Substitutions in a nanobody modelled against a thioesterase-like domain from Desulfobulbus

The target was a fluoroacetyl-CoA-specific thioesterase-like domain-containing protein from Desulfobulbus sp., possibly a single domain of a longer chain. Enzymes of this type hydrolyse the toxic thioester fluoroacetyl-CoA. Every structure and every outcome reported here was computed, not measured, so whether any of these designs binds in reality is unknown.

Target sequence: MKHTMPTPVGSEDNQFSEIFQVTPADCISAIDDSLPSLLGTYILVKWMEIVSAKNSNRQLDDRHLTVGERITIEHTGMAVPGEDVTILSVLERQEKRKIYFRLEAVCKGKTIATGTHKRAVLPLKILKRMMADL

The site was a mixed surface. Helical residues D13, R58 and Q59 lay beside a loop running from L60 through D61 and D62 to R63, with strand residues H64, Q94 and V121 and the loop residue R97 completing it. Acidic, basic, polar and greasy patches therefore sat close together.

The binder was a nanobody of 115 residues, numbered sequentially along the chain and not by an antibody scheme.

Starting binder sequence: QVQLVESGGGLVQAGGSLRLSCAASGFIFSLVTMYWYRQAPGKEREWVAAIDLDGDYIEYADSVKGRFTISRDNAKNTVYLQMNSLKPEDTAVYYCYVKRREEYWGQGTQVTVSA

Predicted starting complex, target first:
């Protein structure tokens, strides 16, 4: 699917998608046996961050990484074990070292979730120093 | 597809100046460090300068420090190399370079400095 992005910076490659097959462990029944085998909202959040991190990693050089700062999701449809869910992450905007994504999850040709995500771009050298001081 | 196109090279007398440009496309320019390298005849390619995303971090090879200035314009997807006080030993093909998962080189632009 083609997207028209506001001011895409010379890249046809600002989006990334991945397919995840729903397992019983991905369903809310894994939280509590009394719940149905439906894909959990928190799993969609997990998948959306994974796909966005991969999207950003494809854009970065080897001197930088990203960390998640915010994710917002509207979960509007259901998926069950055995079904394939496509997660689409579109890097749509950058403000200095902050990057912003538009997110969509699709199952059986229908949108089951949408969202937005913000990540911070950090120099790897600075992050390593911060972690060493913990 | 990543493309890097250098321009601005030429023949100049020692003590002169040139400004090189590198136009980039096929990637999100503002998310990567950009580099200049050069290769003199009969020598291996050597690093010249590097500039981070917003120009926050800039580094130079010792041989050009104080004479060369790297800059970038993220709105134009362009990195520049201002070369002042040029010397005959600066004669080389100058290359724009970026490494994401793979390395990408421009075609190069010739700089020739006559005595």
């Amino acid at each position: 699917m083609k997207h028209t992005m506001p001011t895409p910076v010379g890249s046809e490659d600002n989006q990334f998608s991945e397919i995840f097959q729903v397992t019983p462990a991905d369903c809310i029944s894994a939280i509590d046996d009394s719940l149905p085998s439906l894909l959990g909202t928190y799993i969609l959040v997990k998948w959306m961050e994974i796909v966005s991190a991969k999207n950003s990693n494809r854009q970065l050089d080897d001197r930088h990484l990203t960390v998640g700062e915010r994710i917002t999701i509207e979960h509007t449809g259901m998926a069950v074990p055995g079904e394939d869910v496509t997660i689409l992450s579109v890097l749509e905007r950058q403000e200095k070292r902050k990057i912003y994504f538009r997110l969509e999850a699709v199952c059986k040709g229908k949108t089951i979730a949408t969202g937005t995500h913000k990540r911070a771009v950090l120099p790897l050298k600075i992050l390593k120093r911060m972690m060493a001081d913990l | 597809q990543v493309q890097l196109v250098e321009s601005g090279g030429g023949l100049v007398q020692a003590g002169g100046s040139l400004r090189l440009s590198c136009a980039a496309s096929g990637f999100i320019f503002s998310l990567v460090t950009m580099y200049w390298y050069r290769q003199a005849p009969g020598k291996e390619r050597e690093w010249v300068a590097a500039i981070d995303l917003d120009g926050d971090y800039i580094e130079y090879a010792d041989s050009v420090k104080g004479r060369f200035t790297i800059s970038r314009d993220n709105a134009k997807n362009t990195v520049y190399l201002q070369m002042n006080s040029l010397k005959p030993e600066d004669t080389a093909v100058y290359y724009c370079y970026v490494k994401r998962r793979e390395e990408y080189w421009g075609q190069g632009t010739q700089v020739t400095v006559s005595a």

In the starting model, CDR1 of the binder covered the target's Q59, L60, D61, R63 and Q94. In CDR2, D52 paired with R97 and hydrogen-bonded to H64, while L53 sat against H64 and V121. In CDR3, K99 and R100 formed salt bridges with D62 and D13. This design was the first current lead.

The first mutant combined V32D, L53W and K99Y. V32 in CDR1 made only slight contact with the target's Q59, L60 and D61; L53 rested on H64 and V121, and K99 was paired with D62. The combination was predicted to be strongly deleterious, and the current lead stayed. The model no longer placed the binder reliably, so no new contacts could be read. V32D probably contributed by putting a negative charge near the acidic D61, though the three substitutions were not separated.

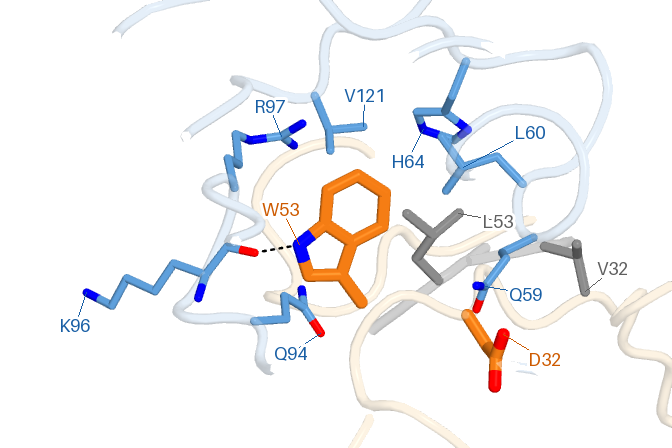
Close-up of L53W and V32D, with the old side chains in gray, the new ones in orange and the target's residues, including H64, R97 and V121, in blue. Dashes in these pictures mark polar contacts in a single prediction; some don't hold up in repeat predictions, and the text doesn't count them.

The second mutant carried I28Y and Y57M. In CDR1, I28 lay against the target's Q59; Y57 in CDR2 had no lasting contact. The predicted effect was neutral, and neither substitution was kept. Y28 now reached N14 and L91 and hydrogen-bonded to the backbone of L91, but the K99 salt bridge with D62 disappeared. The gain and the loss may have offset each other.

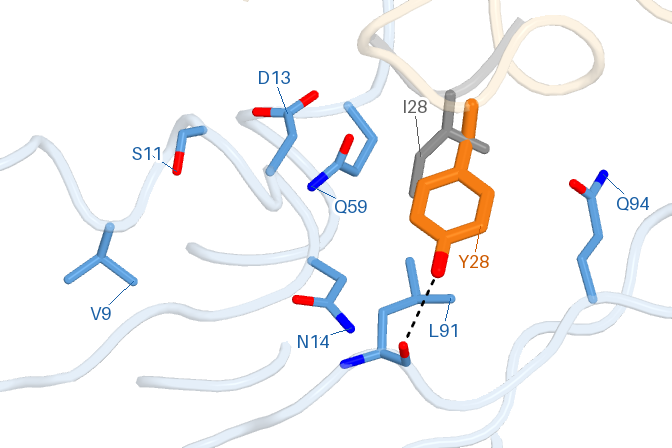
Close-up of I28Y with target residues including N14, Q59 and L91.

The third mutant joined F27Y, Y35L and Y57F. F27 and Y57 had no lasting target contact, whereas Y35 in CDR1 hydrogen-bonded to R63. This too was predicted to be neutral, so the current lead was unchanged. Y27 grazed D13, L35 kept only a faint touch on R63, and F57 brushed R97, P123 and I126. Leucine cannot hydrogen-bond through its side chain, which likely explains the weaker contact with R63.

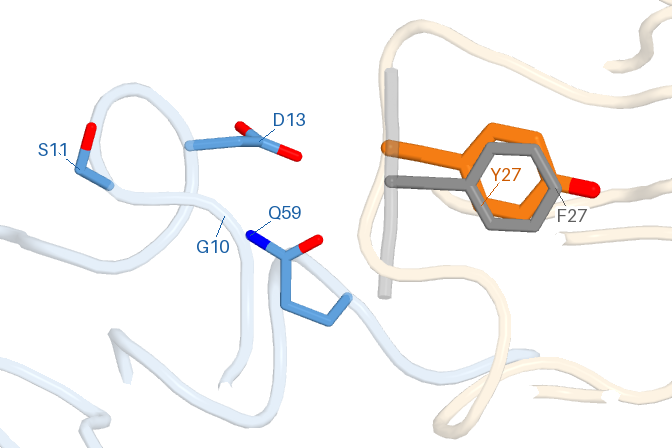
Close-up of F27Y with target residues including D13 and Q59.

The fourth mutant paired S30G in CDR1 with K99Y in CDR3. S30 bonded to the target's Q94 through both backbone and side chain, and K99 held its salt bridge with D62. The pair was predicted to strengthen binding, and both substitutions were carried forward. G30 kept the backbone bond to Q94, Y99 lay against D62, and R101 gained a salt bridge with D13 and a side-chain bond to the backbone of R58. The broad tyrosine ring may have made up for the lost charge pair, but the two substitutions were not tested apart.

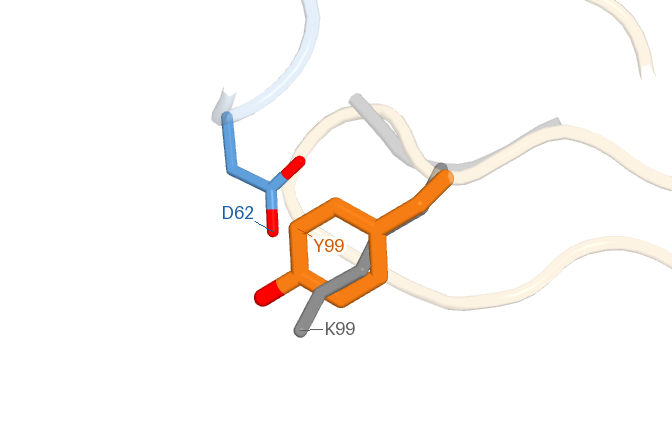
Close-up of K99Y with target residue D62.

Next came I28Y with R100Y. In the current lead, I28 touched the target's V9, N14 and Q59, while R100 paired with D13 and lay on Q59. The predicted effect was strongly negative; neither substitution was kept, and the binder had no dependable placement. Because tyrosine has no positive charge to offer D13, R100Y is a plausible contributor.

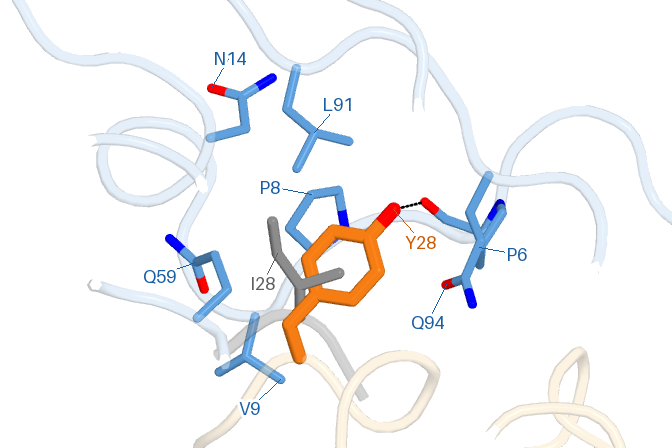
Close-up of I28Y with target residues including V9, N14 and Q59.

The sixth mutant held I28M, D52E and L53N. I28 had the same three neighbours, D52 bonded to H64 and paired with R97, and L53 was set against H64, R97 and V121. It was predicted to weaken binding greatly, and the current lead remained. No trustworthy pose emerged. Polar asparagine probably suited the greasy contact with V121 poorly, but the share of each substitution is unknown.

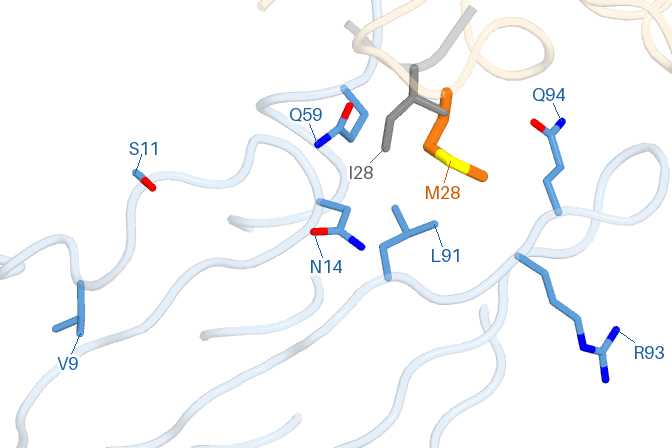
Close-up of I28M with target residues including V9, N14 and Q59.

The seventh mutant combined I28N and R101Q. I28 again met V9, N14 and Q59. R101 paired with D13, bonded to the backbone of R58 and lay along that residue despite their like charges. The change was predicted to be neutral, leaving the current lead in place. N28 hydrogen-bonded to N14 and Q59, and Q101 kept the bond to the R58 backbone without the salt bridge to D13. Polar contacts seem to have replaced what was lost.

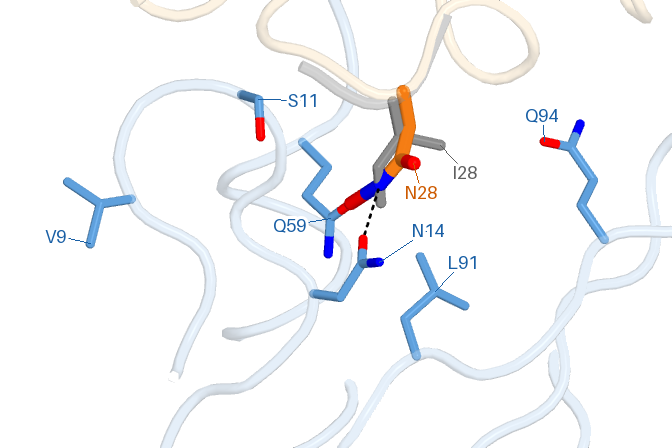
Close-up of I28N with target residues including N14 and Q59.

The eighth mutant brought together G30D, D56T and R100W. G30 gave a backbone bond to Q94, D56 in CDR2 paired with R97, and R100 paired with D13. The result was predicted to be deleterious, and nothing was carried forward. The binder's position became uncertain. Threonine and tryptophan both lack the charge needed for the salt bridges they replaced, a likely but unseparated cause.

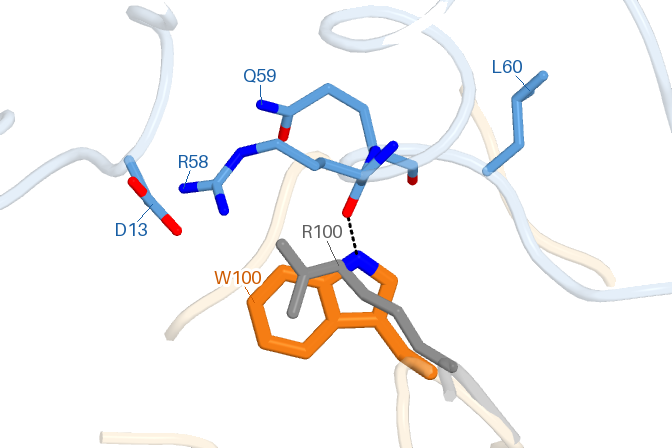
Close-up of R100W with target residues including D13, R58 and Q59.

In the ninth mutant, the substitutions were L31R, E59S and R100P. L31 in CDR1 nestled among the target's Q59, L60, Q94 and I99; E59 in CDR2 had no lasting contact, and R100 kept its pairing with D13. Binding was predicted to be far weaker, so the current lead stood. No reliable arrangement was found. L31R put a charge where a greasy side chain had met L60 and I99, and R100P removed one facing D13; either could have contributed.

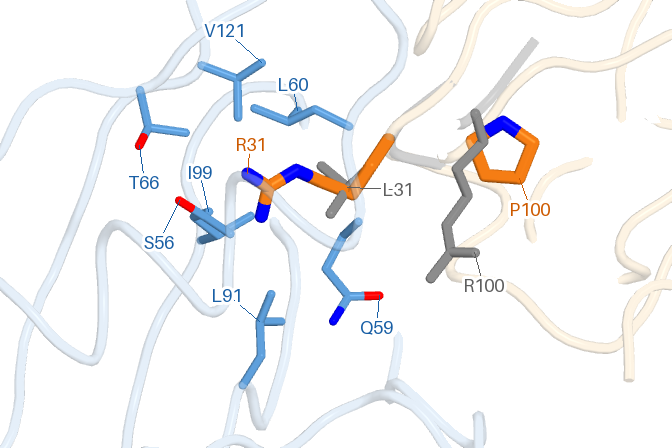
Close-up of L31R and R100P, the mutant laid onto the earlier design's pose, with target residues including Q59, L60 and I99.

The tenth mutant carried G30D, L53F and Y99K. G30 made its backbone bond to Q94, L53 touched H64, R97 and V121, and Y99 covered D62. The predicted effect was severely negative, and all three substitutions were dropped. The pose could not be trusted, so the contacts do not show which one mattered. Phenylalanine is greasy like leucine but bulkier, so size may have been a problem at position 53.

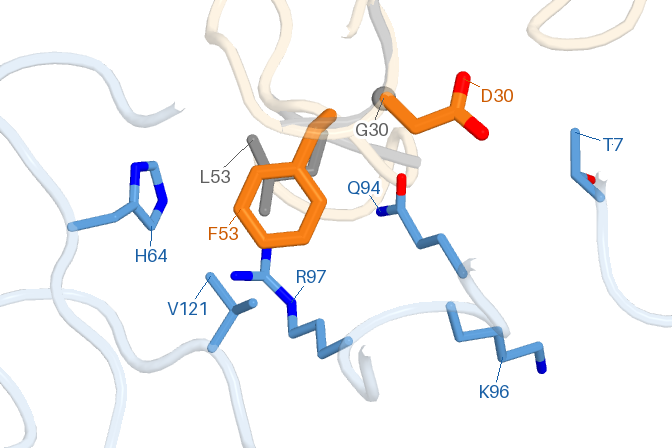
Close-up of L53F and G30D, the mutant laid onto the earlier design's pose, with target residues including H64, Q94 and V121.

The eleventh mutant combined G26N, Y35D and R101Q. G26 in CDR1 had no lasting contact, Y35 hydrogen-bonded to R63, and R101 paired with D13 and bonded to the backbone of R58. This set was predicted to be beneficial, and all three substitutions joined the current lead. D35 formed a salt bridge with R63, T33 also came to rest on R63, and Q101 retained the bond to the R58 backbone. The opposite charges of D35 and R63 offer a likely reason, though the set was not split.

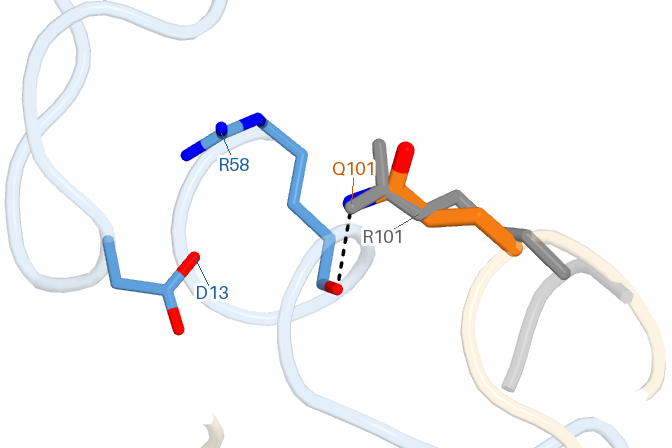
Close-up of R101Q with target residues D13 and R58.

The twelfth mutant had D56G and Y99M. D56 only skimmed R97 in this lead, while Y99 lay over D61 and D62. The mutant was predicted to weaken binding, and neither substitution was kept. G56 had no lasting contact, M99 reached D62 but not D61, and L53 lost R97. The narrower methionine probably covered less of the acidic loop than tyrosine had.

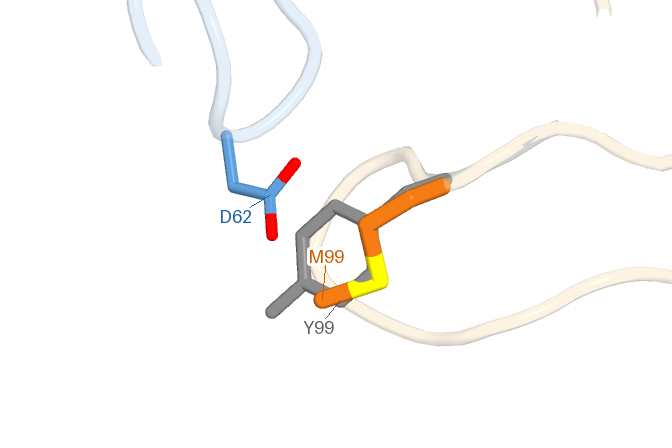
Close-up of Y99M, the old binder laid onto the new pose, with target residue D62.

The thirteenth mutant paired T33R with L53P. T33 bonded to D61 through backbone and side chain and rested on R63; L53 touched H64, R97 and V121. The pair was predicted to be strongly deleterious, and the current lead was retained. R33 kept the backbone bond but brought a like charge up to R63, while P53 kept only H64. The salt bridges from D35 to R63 and from D52 to R97 were also lost. Repulsion between R33 and R63 is one likely factor.

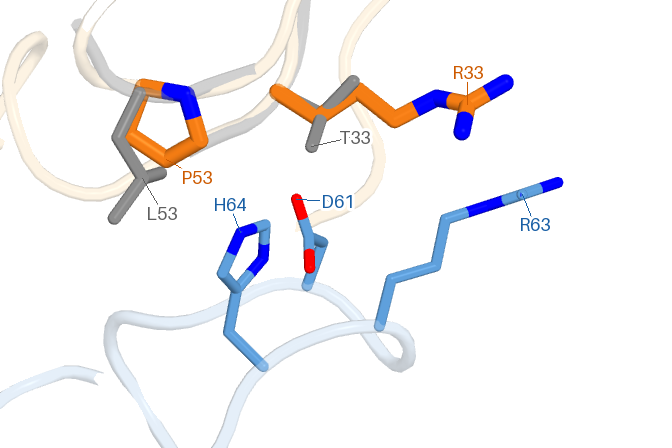
Close-up of T33R and L53P, the old binder laid onto the new pose, with target residues D61, R63 and H64.

The fourteenth mutant contained L31I and Y99R. L31 sat on Q59, L60 and Q94, and Y99 on D61 and D62. A large negative effect was predicted, and the current lead did not change. I31 kept the same neighbours, and R99 formed a salt bridge with D62 but came close to the like-charged R63. V32 lost D61, as did the backbone of T33. That crowding of positive charge may have outweighed the new salt bridge.

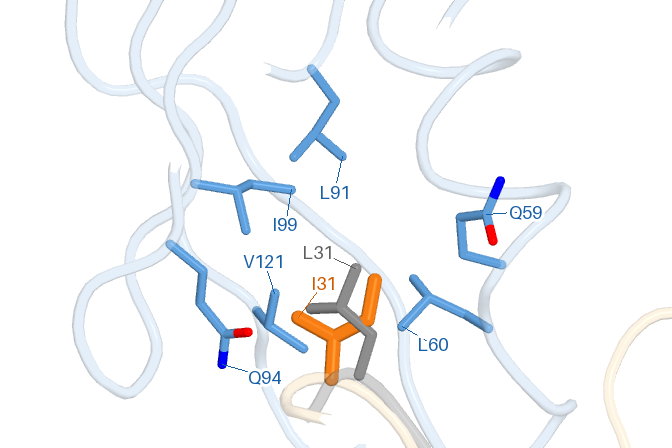
Close-up of L31I with target residues including Q59, L60 and Q94.

The fifteenth mutant combined L31I with Q101T. L31 had the same three neighbours, and Q101 bonded to the backbone of R58. It was predicted to be strongly deleterious, and neither substitution was adopted. The whole binder shifted: I31 barely reached Q94, T101 skimmed R58 and Q59, and F29 moved onto N14, L91 and E92. Threonine's shorter side chain may have been unable to keep the bond to R58.

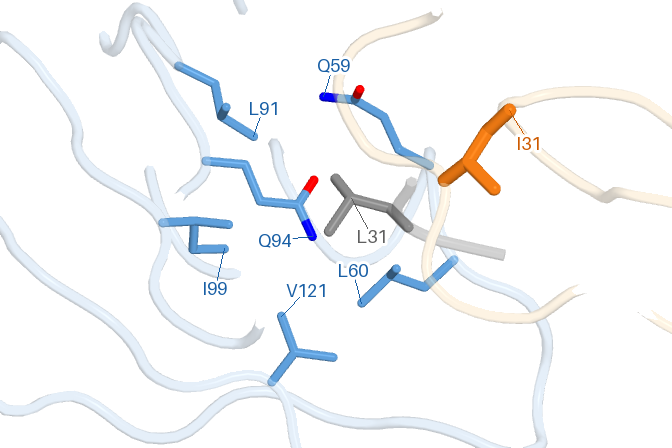
Close-up of L31I with target residues including Q59, L60 and Q94.

The sixteenth mutant held N26G, Y99K and Q101R. N26 had no lasting contact, Y99 covered D61 and D62, and Q101 bonded to the R58 backbone. The predicted effect was negative, and the three were discarded. K99 both touched and paired with D62, yet R101 faced the like-charged R58 without its predecessor's bond. R100 also lost a hydrogen bond to Q59. The charge clash at R58 is a reasonable partial explanation.

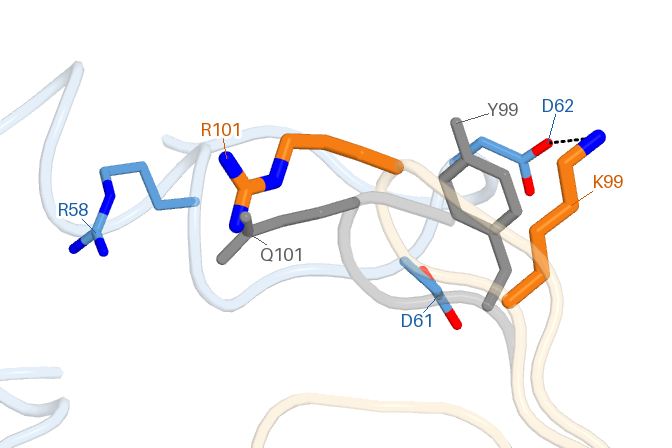
Close-up of Y99K and Q101R with target residues R58, D61 and D62.

The seventeenth mutant joined I28N, D54L and Y57D. I28 lay on Q59, D54 in CDR2 grazed K96 and R97, and Y57 hydrogen-bonded to K125. Binding was predicted to improve, and all three substitutions were carried forward. N28 hydrogen-bonded to Q59, L54 settled against K96 and R97, and D57 formed a salt bridge with K125. An acid facing a lysine is a plausible source of gain, but the credit cannot be divided.

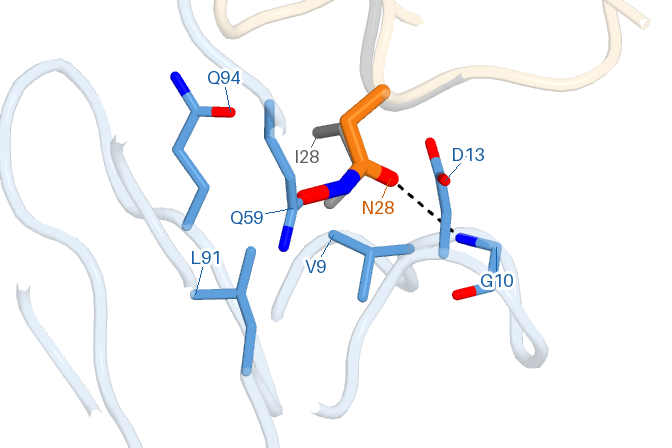
Close-up of I28N with target residues including V9, Q59 and Q94.

The eighteenth mutant carried F27L and E102R. F27 only brushed D13, and E102 in CDR3 had no lasting contact. The pair was predicted to be beneficial, and both substitutions entered the current lead. Neither new residue held the target steadily; L31 gained I99 while L53 lost R97. These contacts do not explain the improvement.

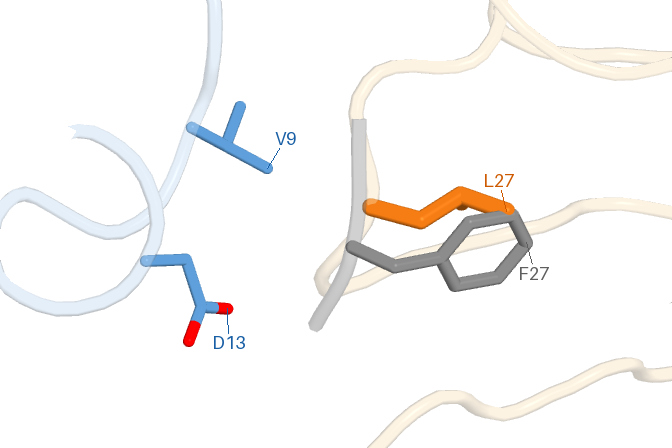
Close-up of F27L with target residues V9 and D13.

That design, the eighteenth mutant, was the overall best, with a large predicted improvement over the start and a confidently modelled interface. It differed from the start by G26N, F27L, I28N, S30G, Y35D, D54L, Y57D, K99Y, R101Q and E102R.

Final binder sequence: QVQLVESGGGLVQAGGSLRLSCAASNLNFGLVTMDWYRQAPGKEREWVAAIDLLGDDIEYADSVKGRFTISRDNAKNTVYLQMNSLKPEDTAVYYCYVYRQREYWGQGTQVTVSA

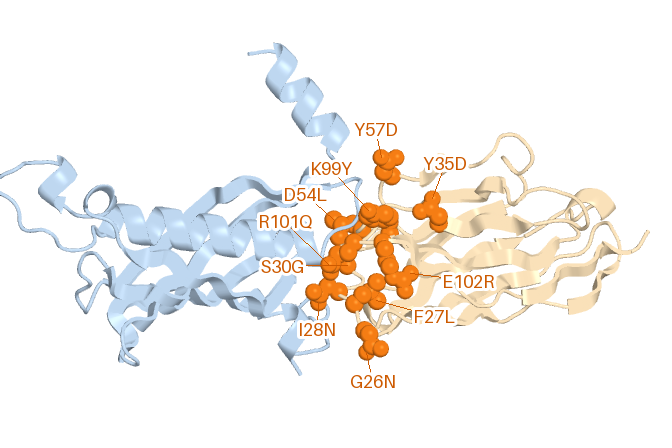
The whole final complex, with the target in pale blue, the binder in pale orange and the side chains that differ from the start as orange spheres.

Overall, the predictions favored a binder that matched this target's patchwork of charge and grease residue by residue. Acidic side chains were favored opposite its basic residues: D35 for R63, D52 and D56 for R97, and D57 for K125. A basic side chain was favored at position 100, where R100 met D13; tyrosine, tryptophan and proline there all appeared in mutants that fared worse.

Leucine was favored at positions 31 and 53. L31 served Q59, L60, Q94 and I99, and even isoleucine appeared only in much weaker mutants. L53 served H64 and V121, and tryptophan, asparagine, phenylalanine and proline all came with large predicted losses. Every one of those mutants held other substitutions, so the warning is consistent but not isolated.

Y99 suited the acidic pair D61 and D62 better than charge alone seemed to. In later leads, lysine, arginine and methionine at this position all came in weaker mutants, even when a salt bridge with D62 formed. Q101 was favored for its bond to the backbone of R58, and small or polar CDR1 residues did well at three positions: N28 near N14 and Q59, G30 beside Q94, and T33 beside D61.

The predictions advised against an acid at position 30 or 32, a positive charge at position 33 or 101 near R63 or R58, and the loss of D56. The benefits linked to positions 26, 27 and 102 remained unexplained by contacts. All of these lessons would need testing as single substitutions, and then by experiment.